User: Which surface does this nanobody cover on its target, a helix-turn-helix domain-containing protein from Rhizobium?

Target: MVSGKRIALAPIEMRILRFLFEKQGQIGTREQLIEGVWPDPHAVESRTVDVHIGRLRRAFAGLRNLRIRTAYGAGYALDTTIVLPMS

Starting nanobody: QVQLQESGGGLVQPGSSLRLSCAASGFPDSPYLDHWVRQAPGKGPEWVSSINSKGNVINYATSVKGRFSISRDNPSKTLYLQMNSLRPEDSAVYYCARFDLIDVYGDIYIGFYRGQGTQVTVSS

Computed backbone of the complex, before any changes:
Amino acid sequence: MVSGKRIALAPIEMRILRFLFEKQGQIGTREQLIEGVWPDPHAVESRTVDVHIGRLRRAFAGLRNLRIRTAYGAGYALDTTIVLPMS
Amino acid sequence: QVQLQESGGGLVQPGSSLRLSCAASGFPDSPYLDHWVRQAPGKGPEWVSSINSKGNVINYATSVKGRFSISRDNPSKTLYLQMNSLRPEDSAVYYCARFDLIDVYGDIYIGFYRGQGTQVTVSS
Repeated sequence: MVSGKRIALAPIEMRILRFLFEKQGQIGTREQLIEGVWPDPHAVESRTVDVHIGRLRRAFAGLRNLRIRTAYGAGYALDTTIVLPMS
Repeated sequence: QVQLQESGGGLVQPGSSLRLSCAASGFPDSPYLDHWVRQAPGKGPEWVSSINSKGNVINYATSVKGRFSISRDNPSKTLYLQMNSLRPEDSAVYYCARFDLIDVYGDIYIGFYRGQGTQVTVSS
């Protein structure tokens, strides 16, 4: 059984999504995201991460299988939910 | 064509072991996250375990931790679930599932795939 959805993302959001996807639901701290996603981490403030997470959440609107979870005080994680449409 | 195919289910006694297999074919070379999910009659789906494509991040549901072990063999493209000390409450249809991210001309395609399931019944 196969399903999928195409999502158009700006390059930074695409990198954030890939980074969190590869962490498999573990928390990506803001510092880890900055170091792993931006080419120049020293030019990036923590709140810049929050802005891009917000954009990514809007791009996920309507999806049932992916949600970005905020880990208060720590960072963000990508939660995947396997939906079994067993009527 | 992409495919996930589970096998290895059966009827066993409490305390027994089973090993489930999930053969993957036709998938592009892209990052993915594999899962075992189970569903008992009349219940919603229950996530069991996950493993990433590198095999270095592994997670288990509390209900199976210490008894179940997820693994993969990358040359054979096969995902495994070793189930030890089986209990009647482990009875369910077990599915393997994959999320992947495919970069197509600068856009992300998020793929969700699931096999047909294999029945595990733990009963006297």

Model: The modelled site spans the target's N-terminal strand, the following helix, and nearby strands and loops. All structures and binding outcomes here are computed predictions, not measurements. Numbering is sequential along each chain, without an antibody scheme.

User: Is mutating the binder's Gly111 to Arg, in CDR3, deleterious to binding?

Model: No, it is predicted to be neutral. Neither the start nor this candidate can be placed reliably on the target.

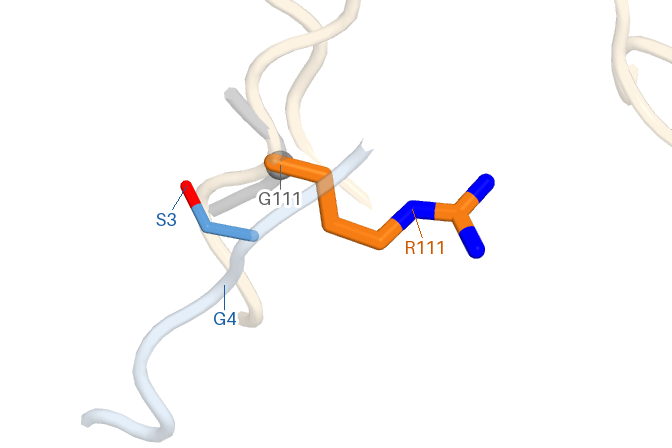
Gly111 to Arg, with the old residue gray, the new one orange, and target Ser3 and Gly4 blue. Each close-up shows one of several predicted models, with close polar atoms joined by dashes; a bond that most other predictions lack is treated as absent in the text.

User: Does Asn52 to Arg, in CDR2, leave binding unchanged?

Model: Yes, predicted binding is about the same. With the longer, positive side chain, the binder's placement remains uncertain.

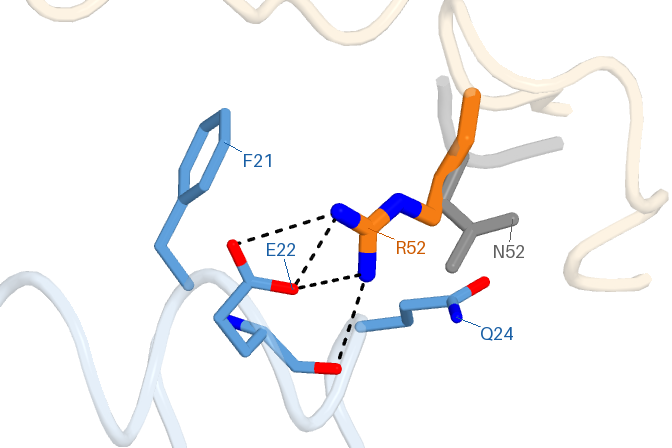
Asn52 to Arg, with target Phe21, Glu22 and Gln24.

User: Does Asp107 to Thr, in CDR3, improve recognition of the target?

Model: No, predicted recognition is unaffected. Threonine rests against target Arg6, but that contact brings no clear advantage over the start.

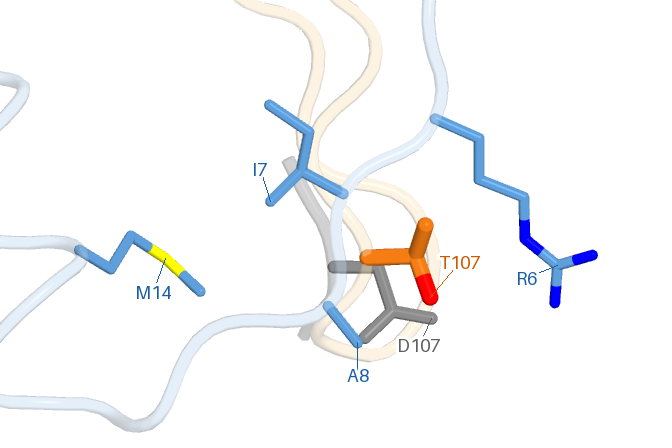
Asp107 to Thr, with target Arg6, Ile7, Ala8 and Met14.

User: Is Asp103 to Asn, in CDR3, a gain-of-affinity mutation?

Model: No, computed affinity is unchanged. Removing this charge still leaves no dependable picture of the complex.

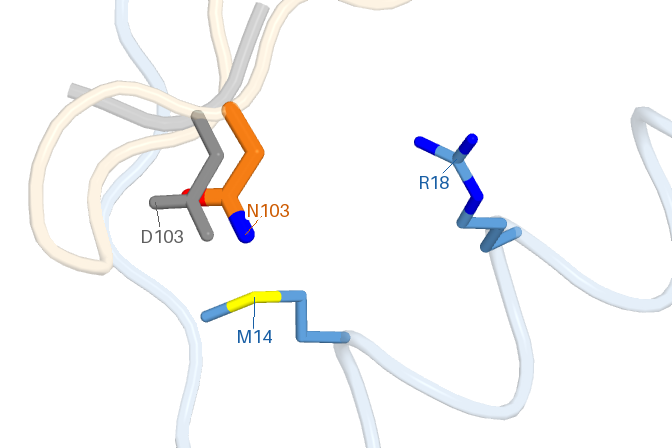
Asp103 to Asn, with target Met14 and Arg18.

User: Can you tell me whether Ile110 to Asn, in CDR3, damages the interface?

Model: Predicted binding likely holds. However, neither version has a well-defined interface, so this says little about the isoleucine's value.

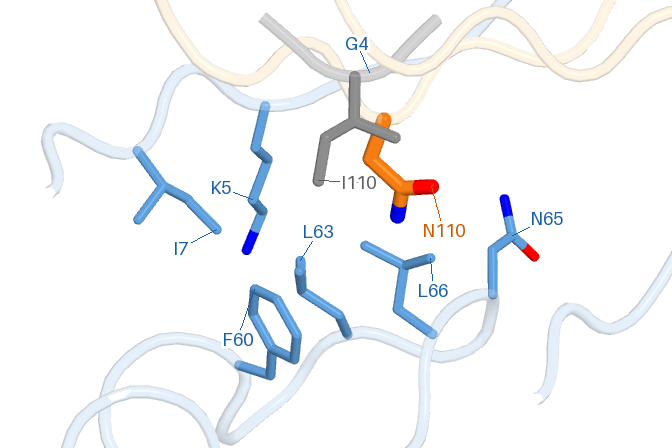
Ile110 to Asn, with target residues including Lys5, Ile7 and Leu66.

User: Is Tyr109 to Gly, in CDR3, deleterious?

Model: No, it is modelled as neutral. Placement is unresolved with or without the ring, and the start remains the best design so far.

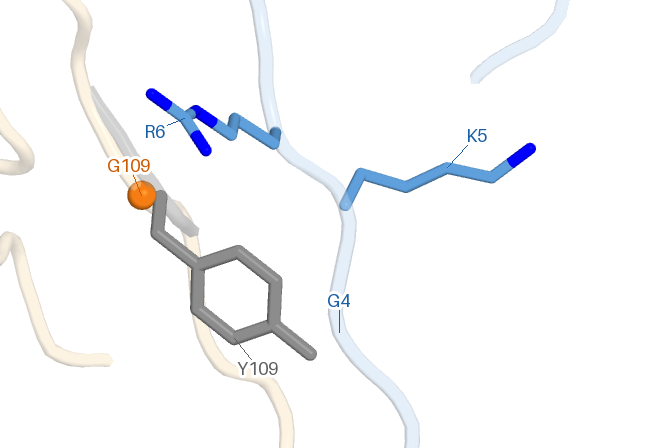
Tyr109 to Gly, with target Gly4, Lys5 and Arg6.

User: Does Asp107 to Gly leave binding unchanged?

Model: No, predicted binding goes up greatly, and the mutation is carried forward. The binder now has a defined position, with Gly107 grazing target Ile7, Ala8, Leu9 and Met14. Threonine also removes the charge but brings no gain, so glycine's small size or backbone freedom probably lets CDR3 settle along the target's strand.

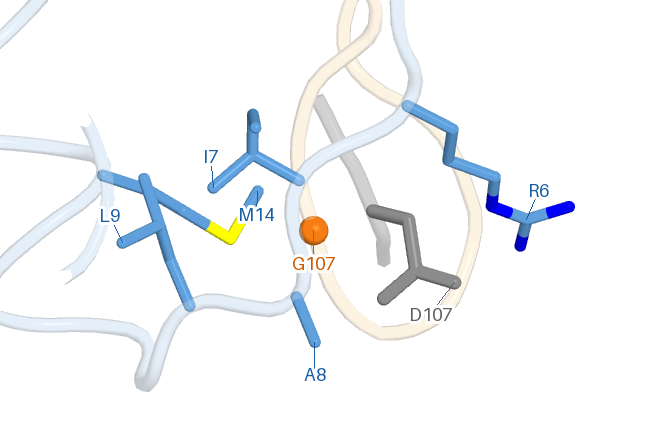
Asp107 to Gly, with target Arg6, Ile7, Ala8, Leu9 and Met14.

User: Does Tyr32 to Phe, in CDR1, improve recognition?

Model: No, modelled recognition matches the best design so far. Either ring only brushes target Phe21, so the hydroxyl appears dispensable.

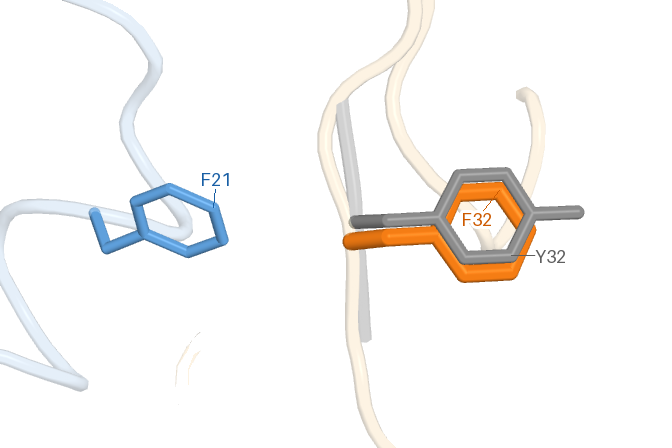
Tyr32 to Phe, with target Phe21.

User: Is Phe99 to Ile, in CDR3, a gain-of-affinity mutation?

Model: Yes, predicted affinity improves, and Ile99 is kept. Both residues lie against target Phe21 and Thr80, but isoleucine trades target Asn65 and Leu66 for Ile82. Binder Phe112 leaves Ile82 for target Ser3, Gly4 and Asn65, while binder Leu101 loses a backbone hydrogen bond to target Arg18. The smaller, branched side chain may let the loop fit more comfortably.

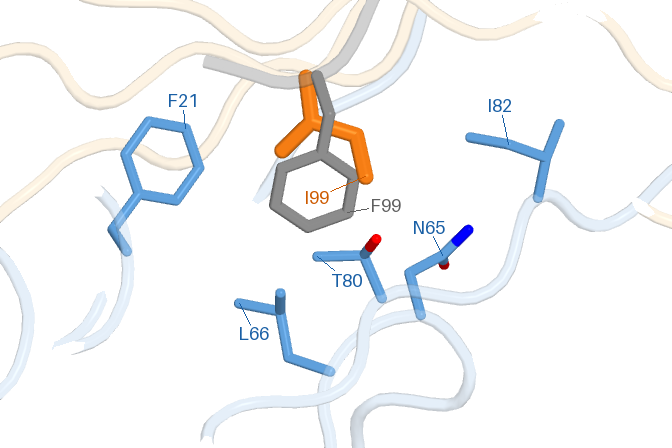
Phe99 to Ile, with target Phe21, Asn65, Leu66, Thr80 and Ile82.

User: Does Gly111 to Gln damage the interface?

Model: Yes, predicted binding likely suffers, so glycine stays. Glycine skims target Ser3 and Gly4, and glutamine adds only a light touch on target Val2. Binder Phe112 loses its packing on Ser3 and Gly4, suggesting that the added bulk displaces it. Binder Leu101 regains its bond to target Arg18 and binder Ile110 meets target Ile7, apparently without compensating.

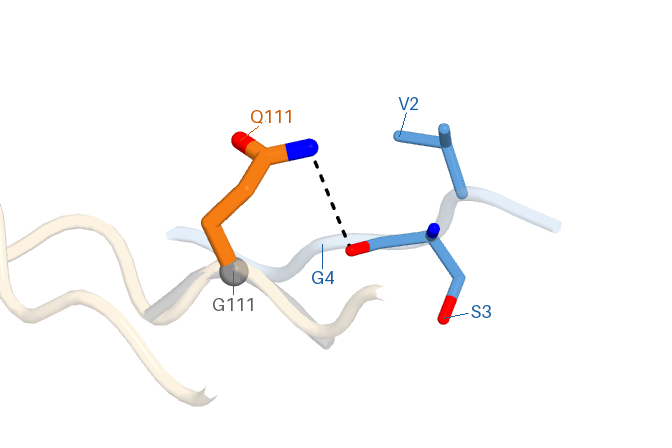
Gly111 to Gln, with target Val2, Ser3 and Gly4.

User: Is Ile99 to Met deleterious?

Model: No, the prediction is neutral, and Ile99 stays. Methionine retains target Phe21 and Thr80 and exchanges Ile82 for Leu66. Either aliphatic side chain seems to suit this largely nonpolar patch.

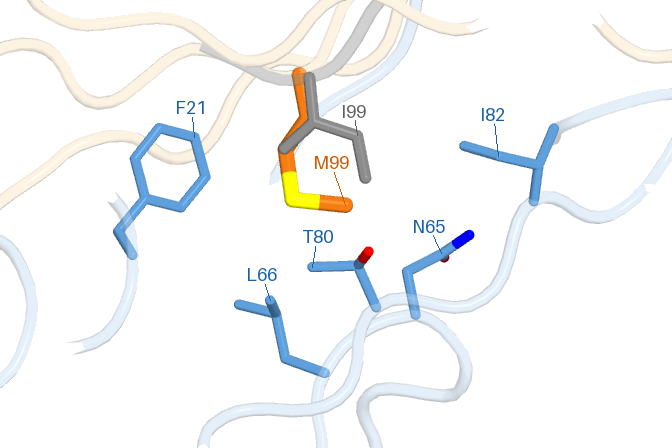
Ile99 to Met, with target Phe21, Asn65, Leu66, Thr80 and Ile82.

User: Does Leu101 to Ala, in CDR3, leave binding unchanged?

Model: No, computed binding goes down, so leucine stays. It covers Leu17, Arg18 and Phe21 on the target's helix, whereas alanine reaches only Phe21. The lost hydrophobic packing probably outweighs a new contact between binder Ile108 and target Met14.

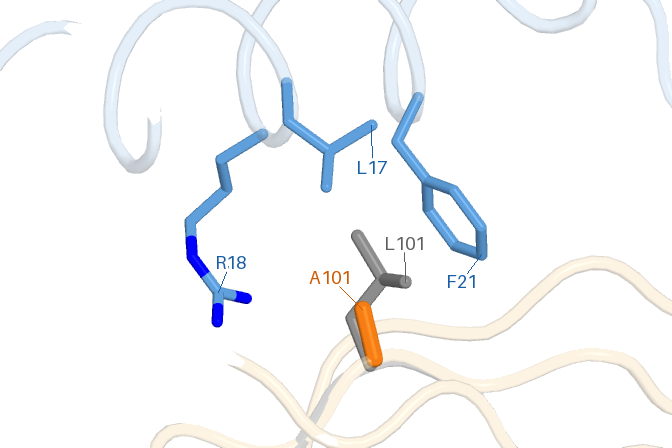
Leu101 to Ala, with target Leu17, Arg18 and Phe21.

User: Does Ile108 to Val, in CDR3, confer better recognition?

Model: No, predicted recognition is unaffected. Packing shifts from target Leu17 to Leu9, while the main-chain hydrogen bond with target Ile7 persists, which may explain the tolerance.

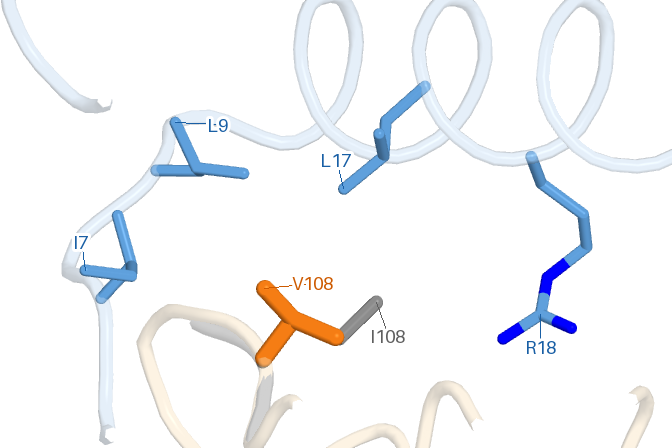
Ile108 to Val, with target Ile7, Leu9, Leu17 and Arg18.

User: Does Tyr105 to Glu, in CDR3, raise affinity?

Model: No, expected affinity is unchanged. Tyrosine's backbone hydrogen bond to target Arg6 disappears, and glutamate finds no lasting partner. The returning bond from binder Leu101 to target Arg18 may offset that loss.

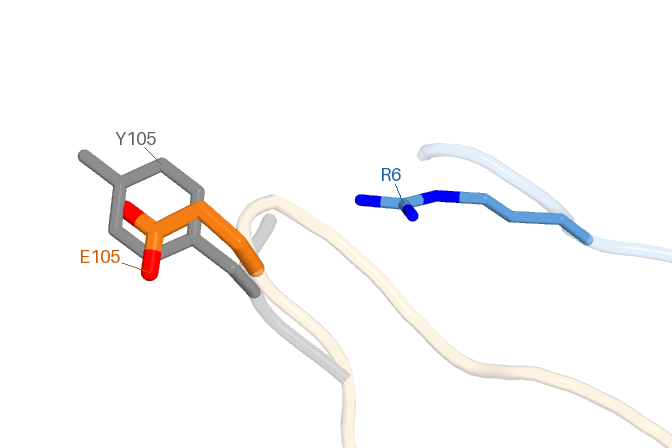
Tyr105 to Glu, with target Arg6.

User: Can you tell whether Asp103 to Glu harms the interface?

Model: Binding is expected to hold. Both acids form a salt bridge with target Arg18, though glutamate loses contact with target Met14. Binder Asn52 and Lys54 gain polar contacts with target Glu22, and binder Ile110 meets target Ile7, without net benefit.

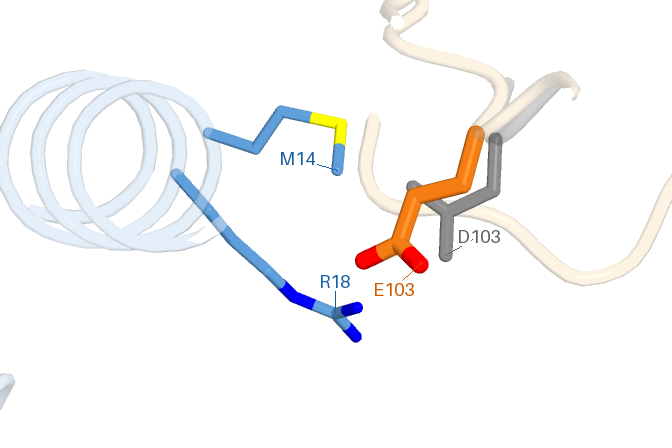
Asp103 to Glu, with target Met14 and Arg18.

User: Is Leu33 to Met, in CDR1, deleterious?

Model: No, it is computed to be neutral. Both residues sit against target Phe21 and Gln24. Binder Ile99 loses Phe21, perhaps balanced by binder Leu101 bonding to target Arg18 and binder Ile110 reaching target Ile7.

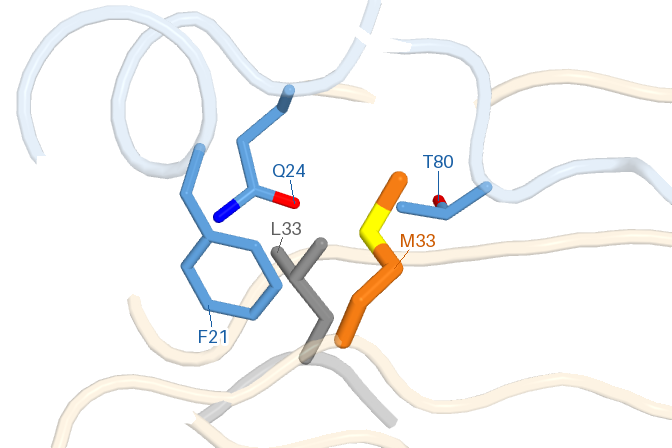
Leu33 to Met, with target Phe21, Gln24 and Thr80.

User: Does Tyr32 to Met leave binding unchanged?

Model: Yes, in the prediction. Methionine grazes target Glu22 as well as Phe21. Binder Ile51 and Asn52 gain hydrogen bonds to target Gln24 and Glu22 respectively, while binder Phe112 loses target Gly4. The best design so far still differs from the start only by Gly107 and Ile99.

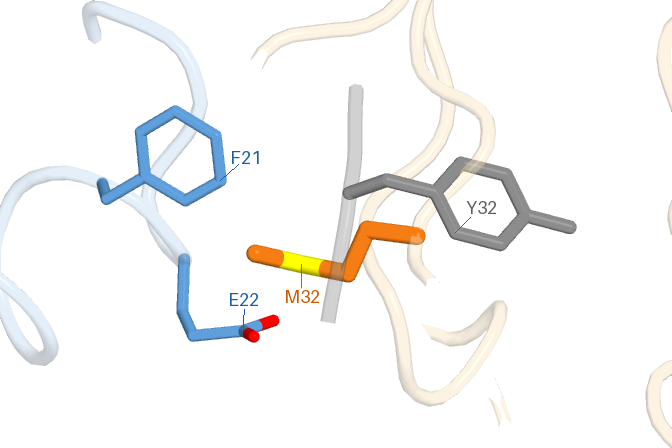
Tyr32 to Met, with target Phe21 and Glu22.

User: Does Leu33 to Ile improve recognition?

Model: Yes, predicted recognition improves, and Ile33 is kept. It contacts target Phe21 and Gln24 just as leucine does, and binder Asn52 gains a backbone hydrogen bond to Gln24. Branching near the backbone, which leucine and methionine lack, may refine the fit, though the contacts alone do not establish why.

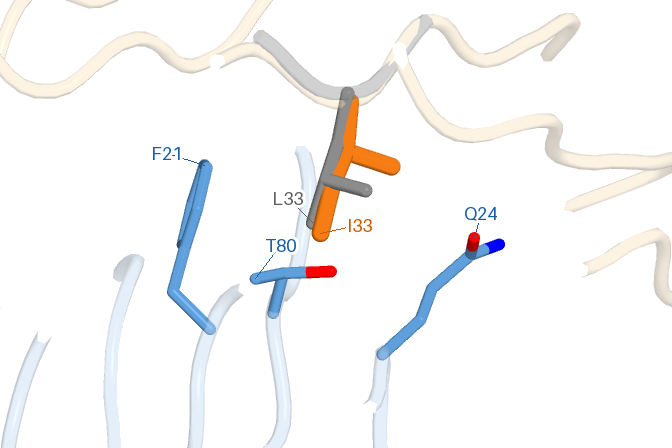
Leu33 to Ile, with target Phe21, Gln24 and Thr80.

User: Which candidate is best overall?

Model: The one combining Asp107 to Gly, Phe99 to Ile and Leu33 to Ile, which is predicted to bind far better than the start, with a confidently modelled interface.

Its sequence: QVQLQESGGGLVQPGSSLRLSCAASGFPDSPYIDHWVRQAPGKGPEWVSSINSKGNVINYATSVKGRFSISRDNPSKTLYLQMNSLRPEDSAVYYCARIDLIDVYGGIYIGFYRGQGTQVTVSS

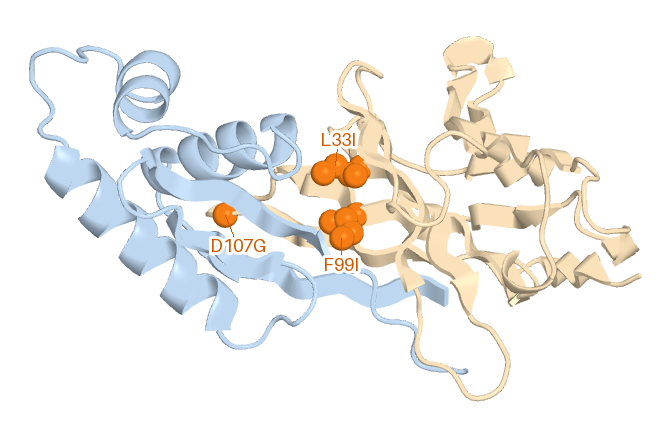
The final complex, with the target pale blue, the binder pale orange, and side chains differing from the start as orange spheres.

User: What does this target want from a binder?

Model: The predictions favor a CDR3 that pairs with the target's N-terminal strand and the residue just beyond it. Binder Gly106, Ile108, Ile110, Phe112 and framework Arg114 form main-chain hydrogen bonds with target Leu9, Ile7, Lys5, Ser3 and Met1 respectively. Glycine is favored at binder positions 107 and 111, where room seems limited.

Around target Phe21, they favor aliphatic binder side chains: isoleucine at 33, isoleucine or methionine at 99, and leucine at 101. Either acid at binder 103 pairs with target Arg18. Binder Lys54 pairs with target Glu22, and framework residues cover target Ile82 and Leu84, though no candidate tests those positions.

The predictions argue against aspartate or threonine at binder 107, glutamine at 111, phenylalanine at 99 and alanine at 101. Neutral outcomes in a binder with no defined placement, such as arginine at 111, should not be taken as tolerance in the formed interface.